Scientist: How does a binder grip helices whose surface is largely alanine and glycine, with little to hold except a few leucines, a proline and some charged side chains? That is the problem at this site on the nitrogen regulatory protein P-II from Alphaproteobacteria.

The target sequence is: MITTFRRQKIEILVDAPLVRRVAAAAAGVGIVHYTLVPTLGGVGARGAWSDDQVTGAEAKVLFVAVTGEEKAEALATALAPLLDSHGLMLMIGPVEVVRGEKF

The starting nanobody is: QVQLVESGGGLVQAGGTLKLSCAASGSIDGIDFMAWYRQAPGKQRELVASILDDGITSYADSVKGRFTISKDNAENTLYLRMNSLKPEDTAVYYCKAIRLLGDTAYDYWGQGTQVTVSS

Computed backbone of the complex, before any changes:
């Protein structure tokens, strides 16, 4: 029998050069465990992007973390100015996790 | 290693203004994130305002429009100017800084400074 725990999953699609700012804000609110997922490309409201640039400056990275509600709200507050000005996409939703003590 | 020391706290009447300072022991040019937190008696520490390395600022809803975070890289100091203070703003205020070096985040906290707002 597997017990699950409710947490918040955070997913942030962000331009590669801005990942450092997302990571710094996350650490600032106490989110220290996360995964960075490179993306092959996609199409958003601002147009297409791809990972085929030599520098990678046009690539987008998906920042993924699972945390408690209070830290997720704090991160959203810290990053709110970037949502409009830099095209950062922030998604927060409930998730069930198996090892609740790890989140 | 960065040490942070807060100052500028004190007793003030409601509606008043106070300016907190957070002096860093070294250059803040390499600091990726700085913030003010506060903790009222019996409550959890909460984020009040933050500033990114490029100067972009964010504020908790409870202080938006009343508080201003800023930094001075030449003086290695973070500030919080607090206007229109309310008794609900009474708390110990803490400075926090984050430095990212490679894959590692280093966090630094100050000791806190007391702000008391009387009615």
């Amino acid at each position: 029998m597997i017990t699950t725990f409710r947490r918040q999953k955070i997913e942030i699609l962000v331009d590669a050069p801005l990942v450092r700012r997302v990571a710094a804000a996350a650490a600032g609110v106490g989110i220290v465990h996360y995964t960075l997922v490179p993306t092959l490309g996609g199409v958003g409201a601002r147009g297409a992007w791809s990972d085929d640039q030599v520098t990678g400056a046009e690539a987008k990275v998906l920042f993924v973390a699972v945390t408690g509600e209070e830290k997720a709200e704090a991160l959203a507050t810290a990053l709110a100015p970037l949502l409009d000005s830099h095209g950062l996409m922030l998604m927060i939703g409930p998730v069930e996790v198996v090892r609740g003590e790890k989140f | 290693q960065v040490q942070l020391v807060e100052s500028g706290g004190g007793l003030v009447q409601a509606g008043g203004t106070l300016k907190l300072s957070c002096a860093a022991s070294g250059s803040i040019d390499g600091i990726d994130f700085m913030a003010w937190y506060r903790q009222a008696p019996g409550k959890q520490r909460e984020l009040v305002a933050s500033i990114l390395d490029d100067g972009i600022t964010s504020y908790a809803d409870s202080v938006k429009g009343r508080f201003t975070i800023s930094k001075d890289n030449a003086e290695n100091t973070l500030y919080l100017r607090m206007n229109s203070l309310k008794p609900e703003d009474t708390a110990v205020y803490y400075c926090k800084a984050i430095r990212l070096l490679g894959d590692t985040a280093y966090d630094y906290w100050g000791q806190g400074t007391q702000v008391t707002v009387s009615s």

Colleague: Every structure and outcome here is computed rather than measured, with changes in binding reflecting how a predictive model rates each variant's interface. Numbering runs sequentially along each chain, without an antibody scheme. The nanobody meets the site with its three CDR loops and some framework residues. Each design is compared with the baseline, the best one so far.

Scientist: What does L100I do in the nanobody's CDR3?

Colleague: It is predicted to be strongly deleterious. Leu100 lies against the target's Arg20, Ala23 and Ala24, and its backbone hydrogen-bonds to Arg20. With isoleucine, the nanobody can't be placed reliably. Branching nearer the backbone may disturb the loop in this design, but there are no new contacts to check that against.

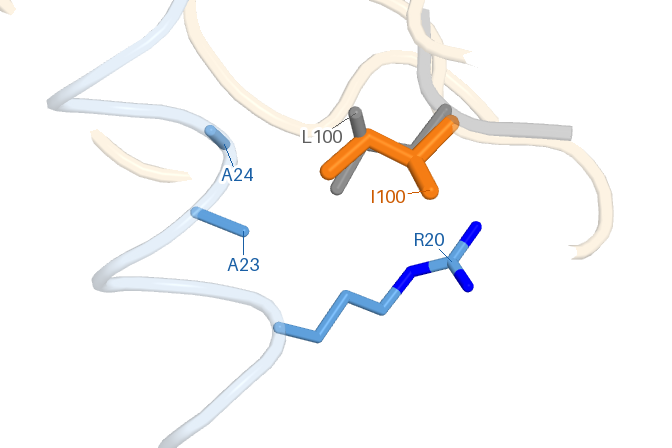
L100I beside Arg20, Ala23 and Ala24, with the old side chain gray, the new one orange and the target's residues blue. Only one of the repeated predictions is pictured each time, with dashes for its possible hydrogen bonds; the text follows the consensus of the predictions, so the two can differ.

Scientist: And S58A, in CDR2?

Colleague: Computed binding goes up. Ser58 hydrogen-bonds to the target's backbone at Thr77 and Ala78, and rests against Ala78 and Pro81. Alanine gives up the hydrogen bonding but keeps the nonpolar contact. Perhaps a methyl group suits this patch better than a hydroxyl, which has to shed water to sit there. S58A joins the baseline.

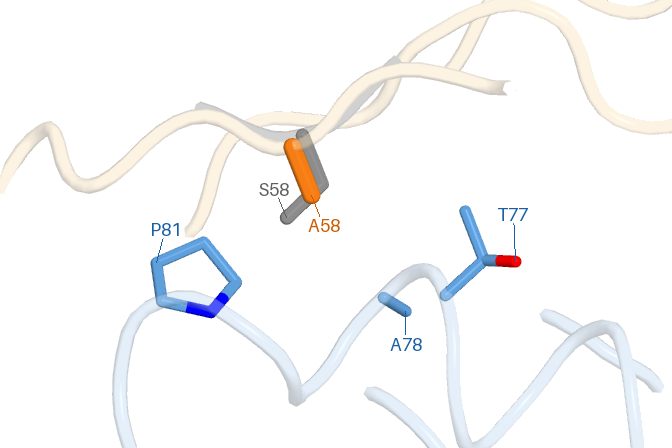
S58A with the target's Thr77, Ala78 and Pro81.

Scientist: What about L52F/T57A, both in CDR2?

Colleague: The pair is predicted to be beneficial. Leu52 touches the target's Arg21 and Leu82, and phenylalanine keeps both while reaching Ala25. Position 57 only grazes Pro81 with either side chain. Elsewhere in the nanobody, Phe33 gains contact with Ala78, and Asp54 stops nestling against Arg21 but keeps their salt bridge. The ring plausibly fills the space over a small alanine, though the mutations' effects can't be separated. Both are carried forward, so the baseline is now L52F/T57A/S58A.

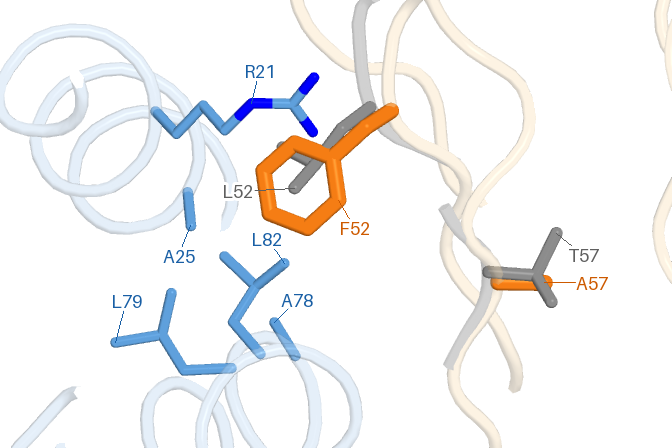
L52F/T57A near the target's Arg21, Ala25 and Leu82.

Scientist: Staying in CDR2, how does D54Q fare?

Colleague: It is predicted to bind far more weakly. Asp54 forms a salt bridge with the target's Arg21, and the glutamine variant has no dependable binding arrangement. An amide can hydrogen-bond but carries no charge, so the lost attraction is a likely cause.

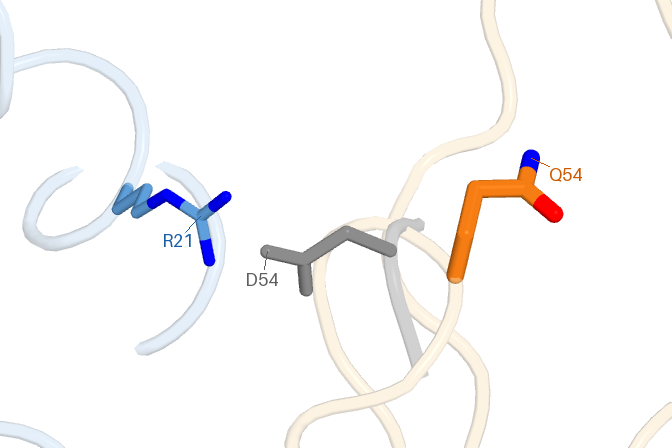
D54Q laid onto the baseline's pose, with the target's Arg21.

Scientist: Suppose we take F33L/D53V, spanning CDR1 and CDR2?

Colleague: That design is far inferior by the score. Phe33 covers the target's Ala24, Ala25, Gly28 and Ala78, whereas leucine reaches only Ala24. Asp53, which bridges to Arg21 in the starting design, merely brushes it in this baseline, and valine makes no lasting contact. The framework's Leu47 also comes away from Ala74 and Thr77. I suspect the lost ring, but either mutation could contribute.

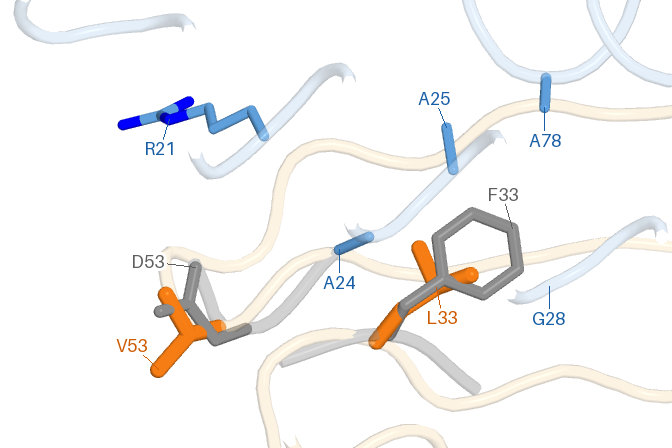
F33L/D53V with the target's Arg21, Ala24, Ala25, Gly28 and Ala78.

Scientist: What happens with L100I on the current baseline?

Colleague: Here it is predicted to be neutral. Ile100 keeps the backbone hydrogen bond to the target's Arg20 and still lies against Arg20 and Ala24. It loses Ala23, while the nanobody's Ile98 picks up Ala24. The revised CDR2 may hold the complex well enough to absorb a change the starting design can't. With no gain, Leu100 stays.

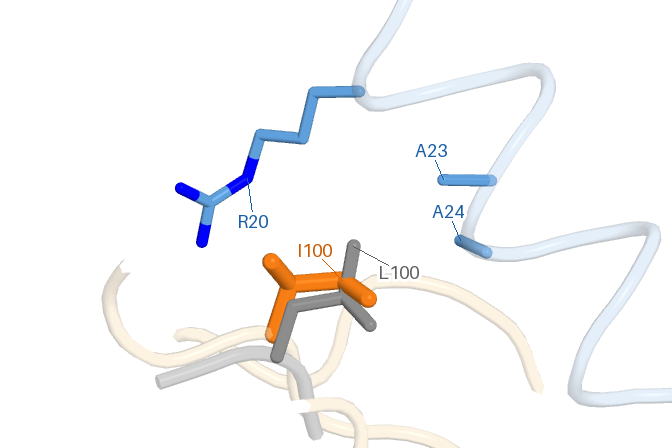
L100I in the current baseline, beside the target's Arg20, Ala23 and Ala24.

Scientist: How about S50R, at the start of CDR2?

Colleague: Computed binding goes down sharply. Ser50 hardly reaches the target's Ala78, while arginine presses against it and hydrogen-bonds to its backbone. However, the nanobody's Phe33 loses Ala78, and Leu47 loses Ala74 and Thr77. The long side chain seems to gain its contacts by displacing its neighbours.

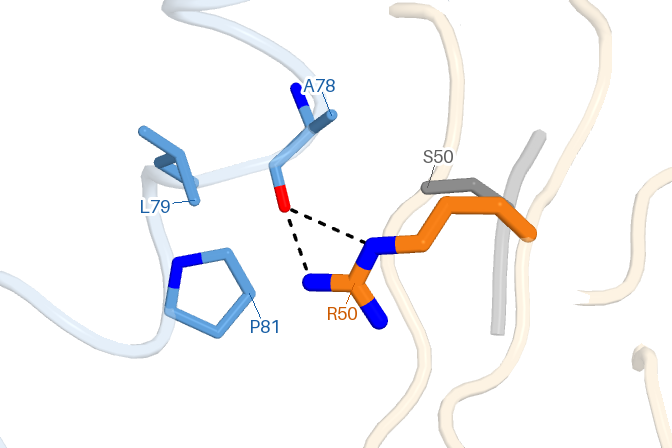
S50R near the target's Ala78, Leu79 and Pro81.

Scientist: What does F33I do by itself?

Colleague: The design is predicted to bind more weakly. Isoleucine retains the target's Ala24 and Ala25 but misses Gly28 and Ala78. The nanobody's Leu47 loses Ala74, and a new contact between its Asp32 and Ala24 doesn't compensate. Being hydrophobic is apparently not enough, and a broad, flat ring may be needed to span both helices.

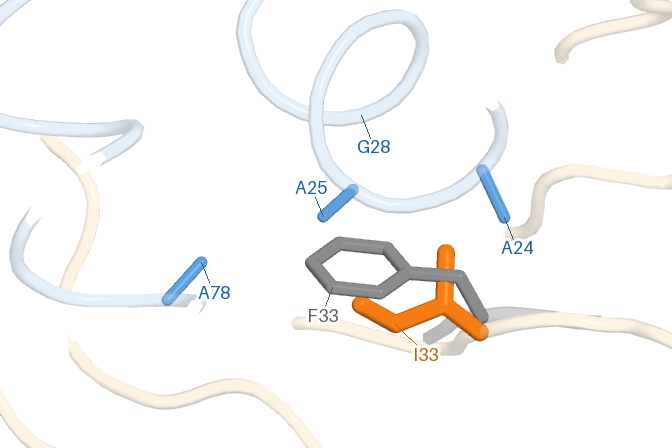
F33I with the target's Ala24, Ala25, Gly28 and Ala78.

Scientist: And D54H?

Colleague: It is predicted to be severely deleterious. The salt bridge to the target's Arg21 is removed, and no trustworthy complex emerges. Histidine is mostly uncharged at neutral pH, so this result, like the glutamine one, suggests that polarity can't replace a negative charge here.

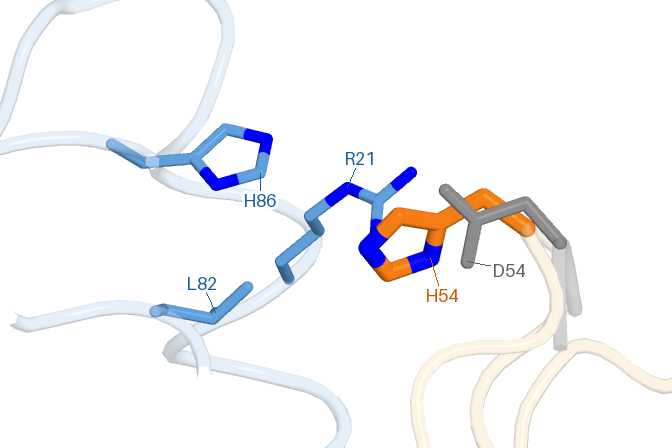
D54H laid onto the baseline's pose, near the target's Arg21, Leu82 and His86.

Scientist: Where does F52V leave us?

Colleague: Far below the baseline by the score. Phe52 touches the target's Arg21, Ala25 and Leu82, but with valine the nanobody's position becomes uncertain. Valine is shorter than either phenylalanine or the original leucine, so it probably leaves a gap and offers nothing in exchange.

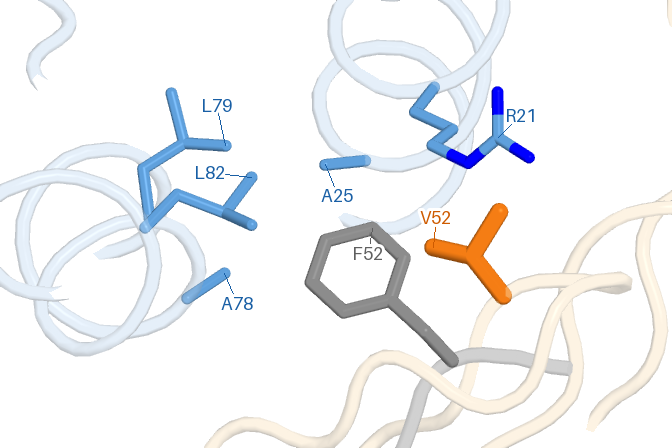
F52V among the target's Arg21, Ala25, Ala78, Leu79 and Leu82.

Scientist: What about F33Y/Y59F, which adds a hydroxyl in CDR1 and removes one in CDR2?

Colleague: Computed binding goes down. Tyr33 covers the same target residues as phenylalanine: Ala24, Ala25, Gly28 and Ala78. Position 59 only skims Thr77 either way, and the nanobody's Leu47 loses Ala74. A hydroxyl may be unwelcome on that nonpolar patch, but these contacts don't clearly explain the drop or assign it to one mutation.

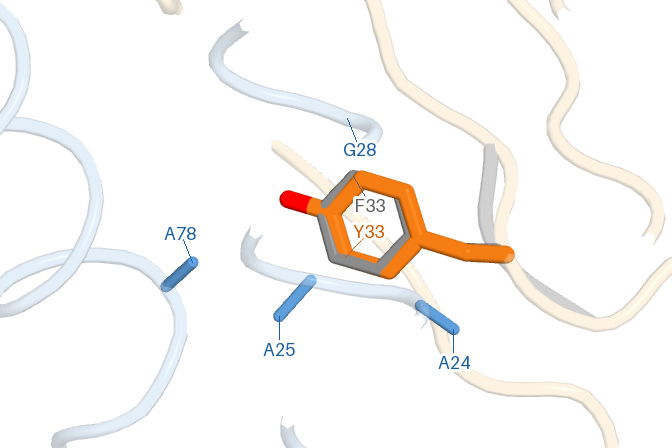
F33Y with the target's Ala24, Ala25, Gly28 and Ala78.

Scientist: How does F33M/D54R come out?

Colleague: It is predicted to bind much more weakly, and it has no reliable placement on the target. Flexible methionine replaces the ring that spans the alanine patch, and arginine puts a positive charge where Asp54 pairs with the target's Arg21. Either could be damaging, judging by the other substitutions at these positions.

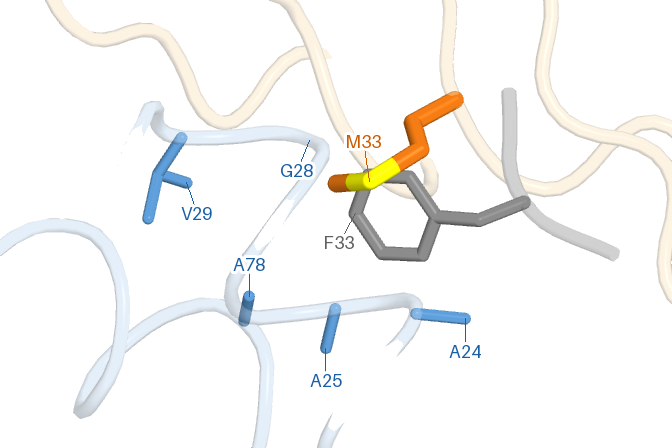
F33M with the target's Ala24, Ala25, Gly28, Val29 and Ala78.

Scientist: And L101V/D103S, in CDR3?

Colleague: Computed binding is essentially unchanged. Neither position makes sustained contact with the target before or after, which probably explains why trimming a leucine and removing a charge matter so little. The baseline stays as it is.

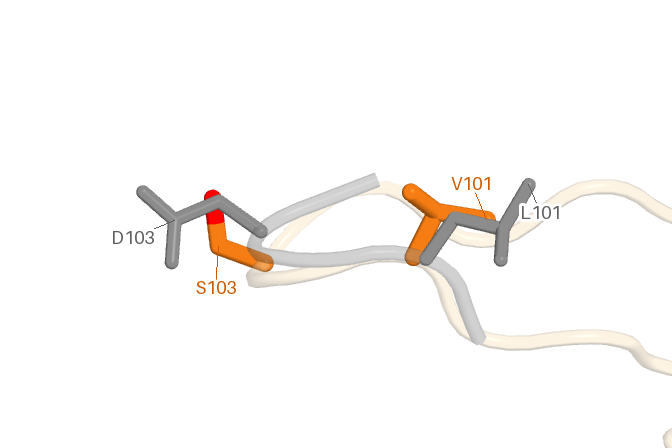
D103S and L101V, with no target residue close enough to be drawn.

Scientist: What if Y59F and L100I come together?

Colleague: Y59F/L100I is about level with the baseline by the score, and isn't kept. Phe59 skims the target's Thr77 as tyrosine does. Ile100 again holds Arg20 and Ala24 and loses Ala23, while the nanobody's Ile98 gains Ala24. This mirrors L100I alone on this baseline, so Y59F looks harmless, which makes Tyr33 the likelier cause of the drop with F33Y/Y59F.

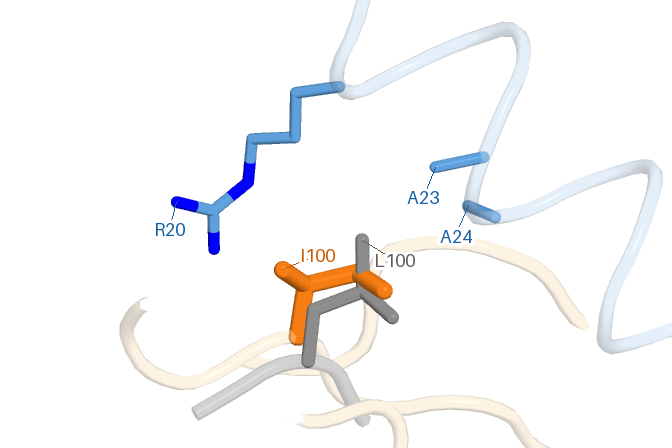
L100I, from the Y59F/L100I design, with the target's Arg20, Ala23 and Ala24.

Scientist: Then what of D32F/Y59F?

Colleague: That pair is predicted to be deleterious. In CDR1, Asp32 forms a salt bridge with the target's Arg20, and phenylalanine trades it for contact with Arg20, Arg21 and Ala24. The nanobody's Leu100 loses both its backbone hydrogen bond to Arg20 and its contact with Ala23. Since Phe59 remains peripheral, I infer that Asp32 matters, perhaps by holding Arg20 where CDR3 can reach it.

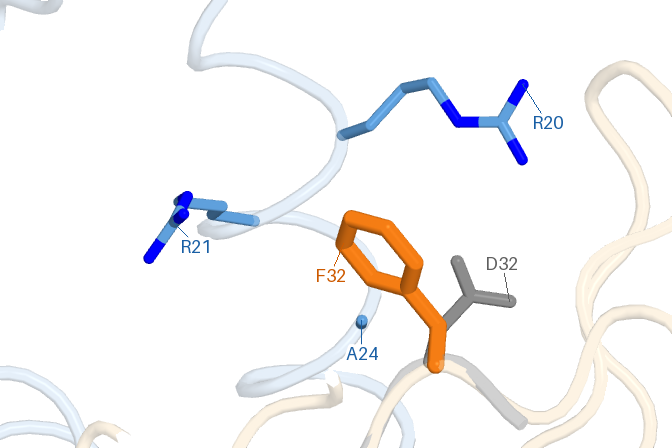
D32F with the target's Arg20, Arg21 and Ala24.

Scientist: How does F52W/R99L do, across CDR2 and CDR3?

Colleague: Computed binding falls steeply. Tryptophan keeps the target's Arg21, Ala25 and Leu82 and adds Ala78 and Leu79, while position 99 has no persistent contact as arginine or leucine. The contacts alone don't explain the fall. The larger ring might crowd the helices, or losing Arg99 might alter the shape of CDR3.

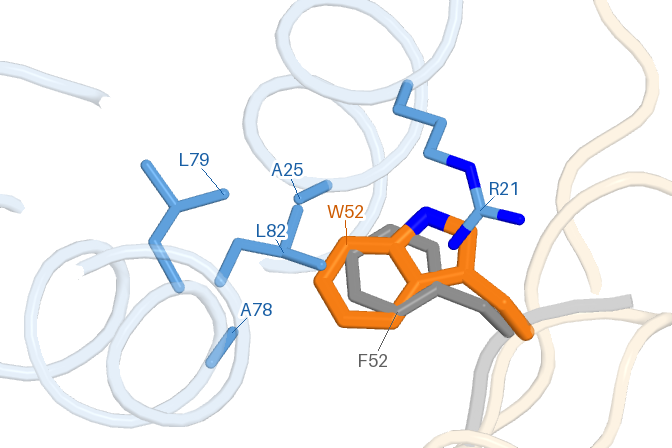
F52W among the target's Arg21, Ala25, Ala78, Leu79 and Leu82.

Scientist: And F52D/D53E?

Colleague: It is inferior by the score. Asp52 makes a salt bridge with the target's Arg21, but gives up the ring's nonpolar contact with Arg21, Ala25 and Leu82. Glu53 loses even the glancing contact that aspartate has with Arg21. The new bridge may be why this design keeps a defined position when the valine variant doesn't, yet it seems a poor trade for the ring.

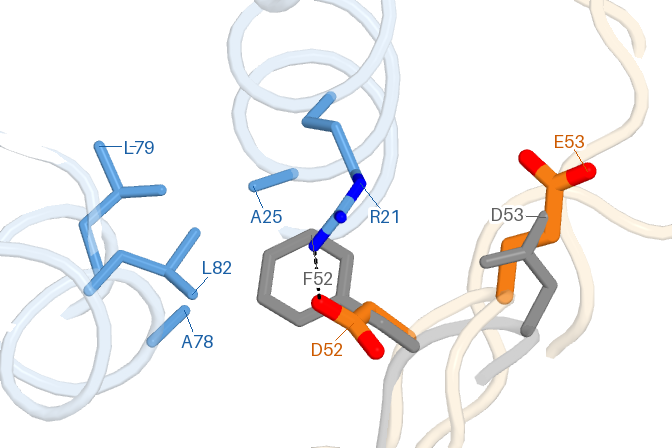
F52D/D53E near the target's Arg21, Ala25 and Leu82.

Scientist: What about A58W/L100Q?

Colleague: It is predicted to be highly deleterious, with no credible bound arrangement. Ala58 sits close against the target's Ala78 and Pro81, where tryptophan may not fit. Glutamine puts a polar group where Leu100 covers Ala23 and Ala24. Both are plausible causes, and this design can't distinguish them.

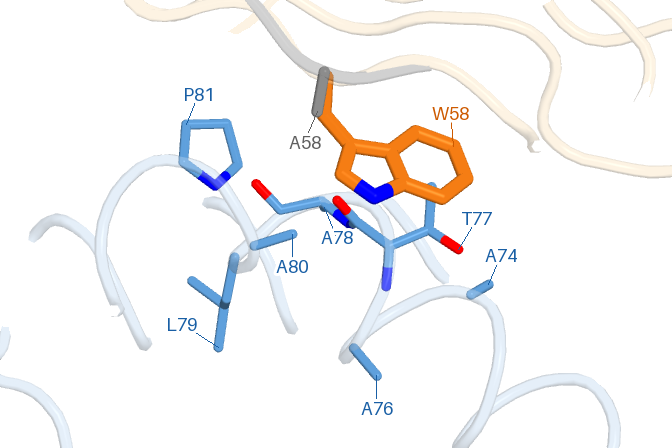
A58W laid onto the baseline's pose, near the target's Thr77, Ala78 and Pro81.

Scientist: So which design is best overall?

Colleague: L52F/T57A/S58A. It is predicted to bind far more tightly than the starting nanobody, and its interface is modelled with confidence.

Its sequence is: QVQLVESGGGLVQAGGTLKLSCAASGSIDGIDFMAWYRQAPGKQRELVASIFDDGIAAYADSVKGRFTISKDNAENTLYLRMNSLKPEDTAVYYCKAIRLLGDTAYDYWGQGTQVTVSS

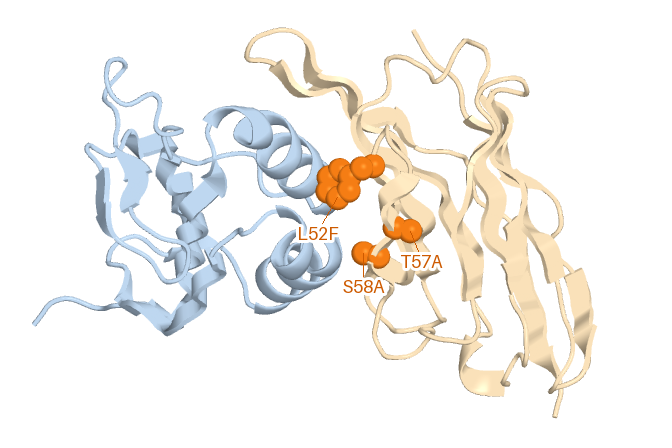
The final complex, with the target pale blue, the nanobody pale orange and the side chains that differ from the start as orange spheres.

Scientist: What does this target want from a binder?

Colleague: The predictions favor well-fitted nonpolar side chains over the alanine-rich helices, and acidic ones facing the arginines. On the nanobody, that means phenylalanine at 33 across the target's Ala24, Ala25, Gly28 and Ala78, phenylalanine at 52 against Arg21, Ala25 and Leu82, and a small alanine at 58 against Ala78 and Pro81. Asp54 pairs with Arg21, and Asp32 with Arg20. Leu100 covers Arg20, Ala23 and Ala24, with isoleucine tolerated only in the improved design.

The nanobody's Leu47, Ile56 and Ile98 add nonpolar contact, and Tyr37 and Lys96 hydrogen-bond to the backbone of the target's Gly28, though none of these is varied. Positions 59, 101 and 103 appear tolerant of the changes tried.

The predictions argue against removing either of those salt bridges, shrinking the rings at 33 and 52, or putting a long side chain at 50. Designs with tyrosine at 33 or tryptophan at 52 or 58 also fare worse, although each carries a second mutation. Extra contacts alone are no guide, since several designs gain them and are still predicted to bind more weakly.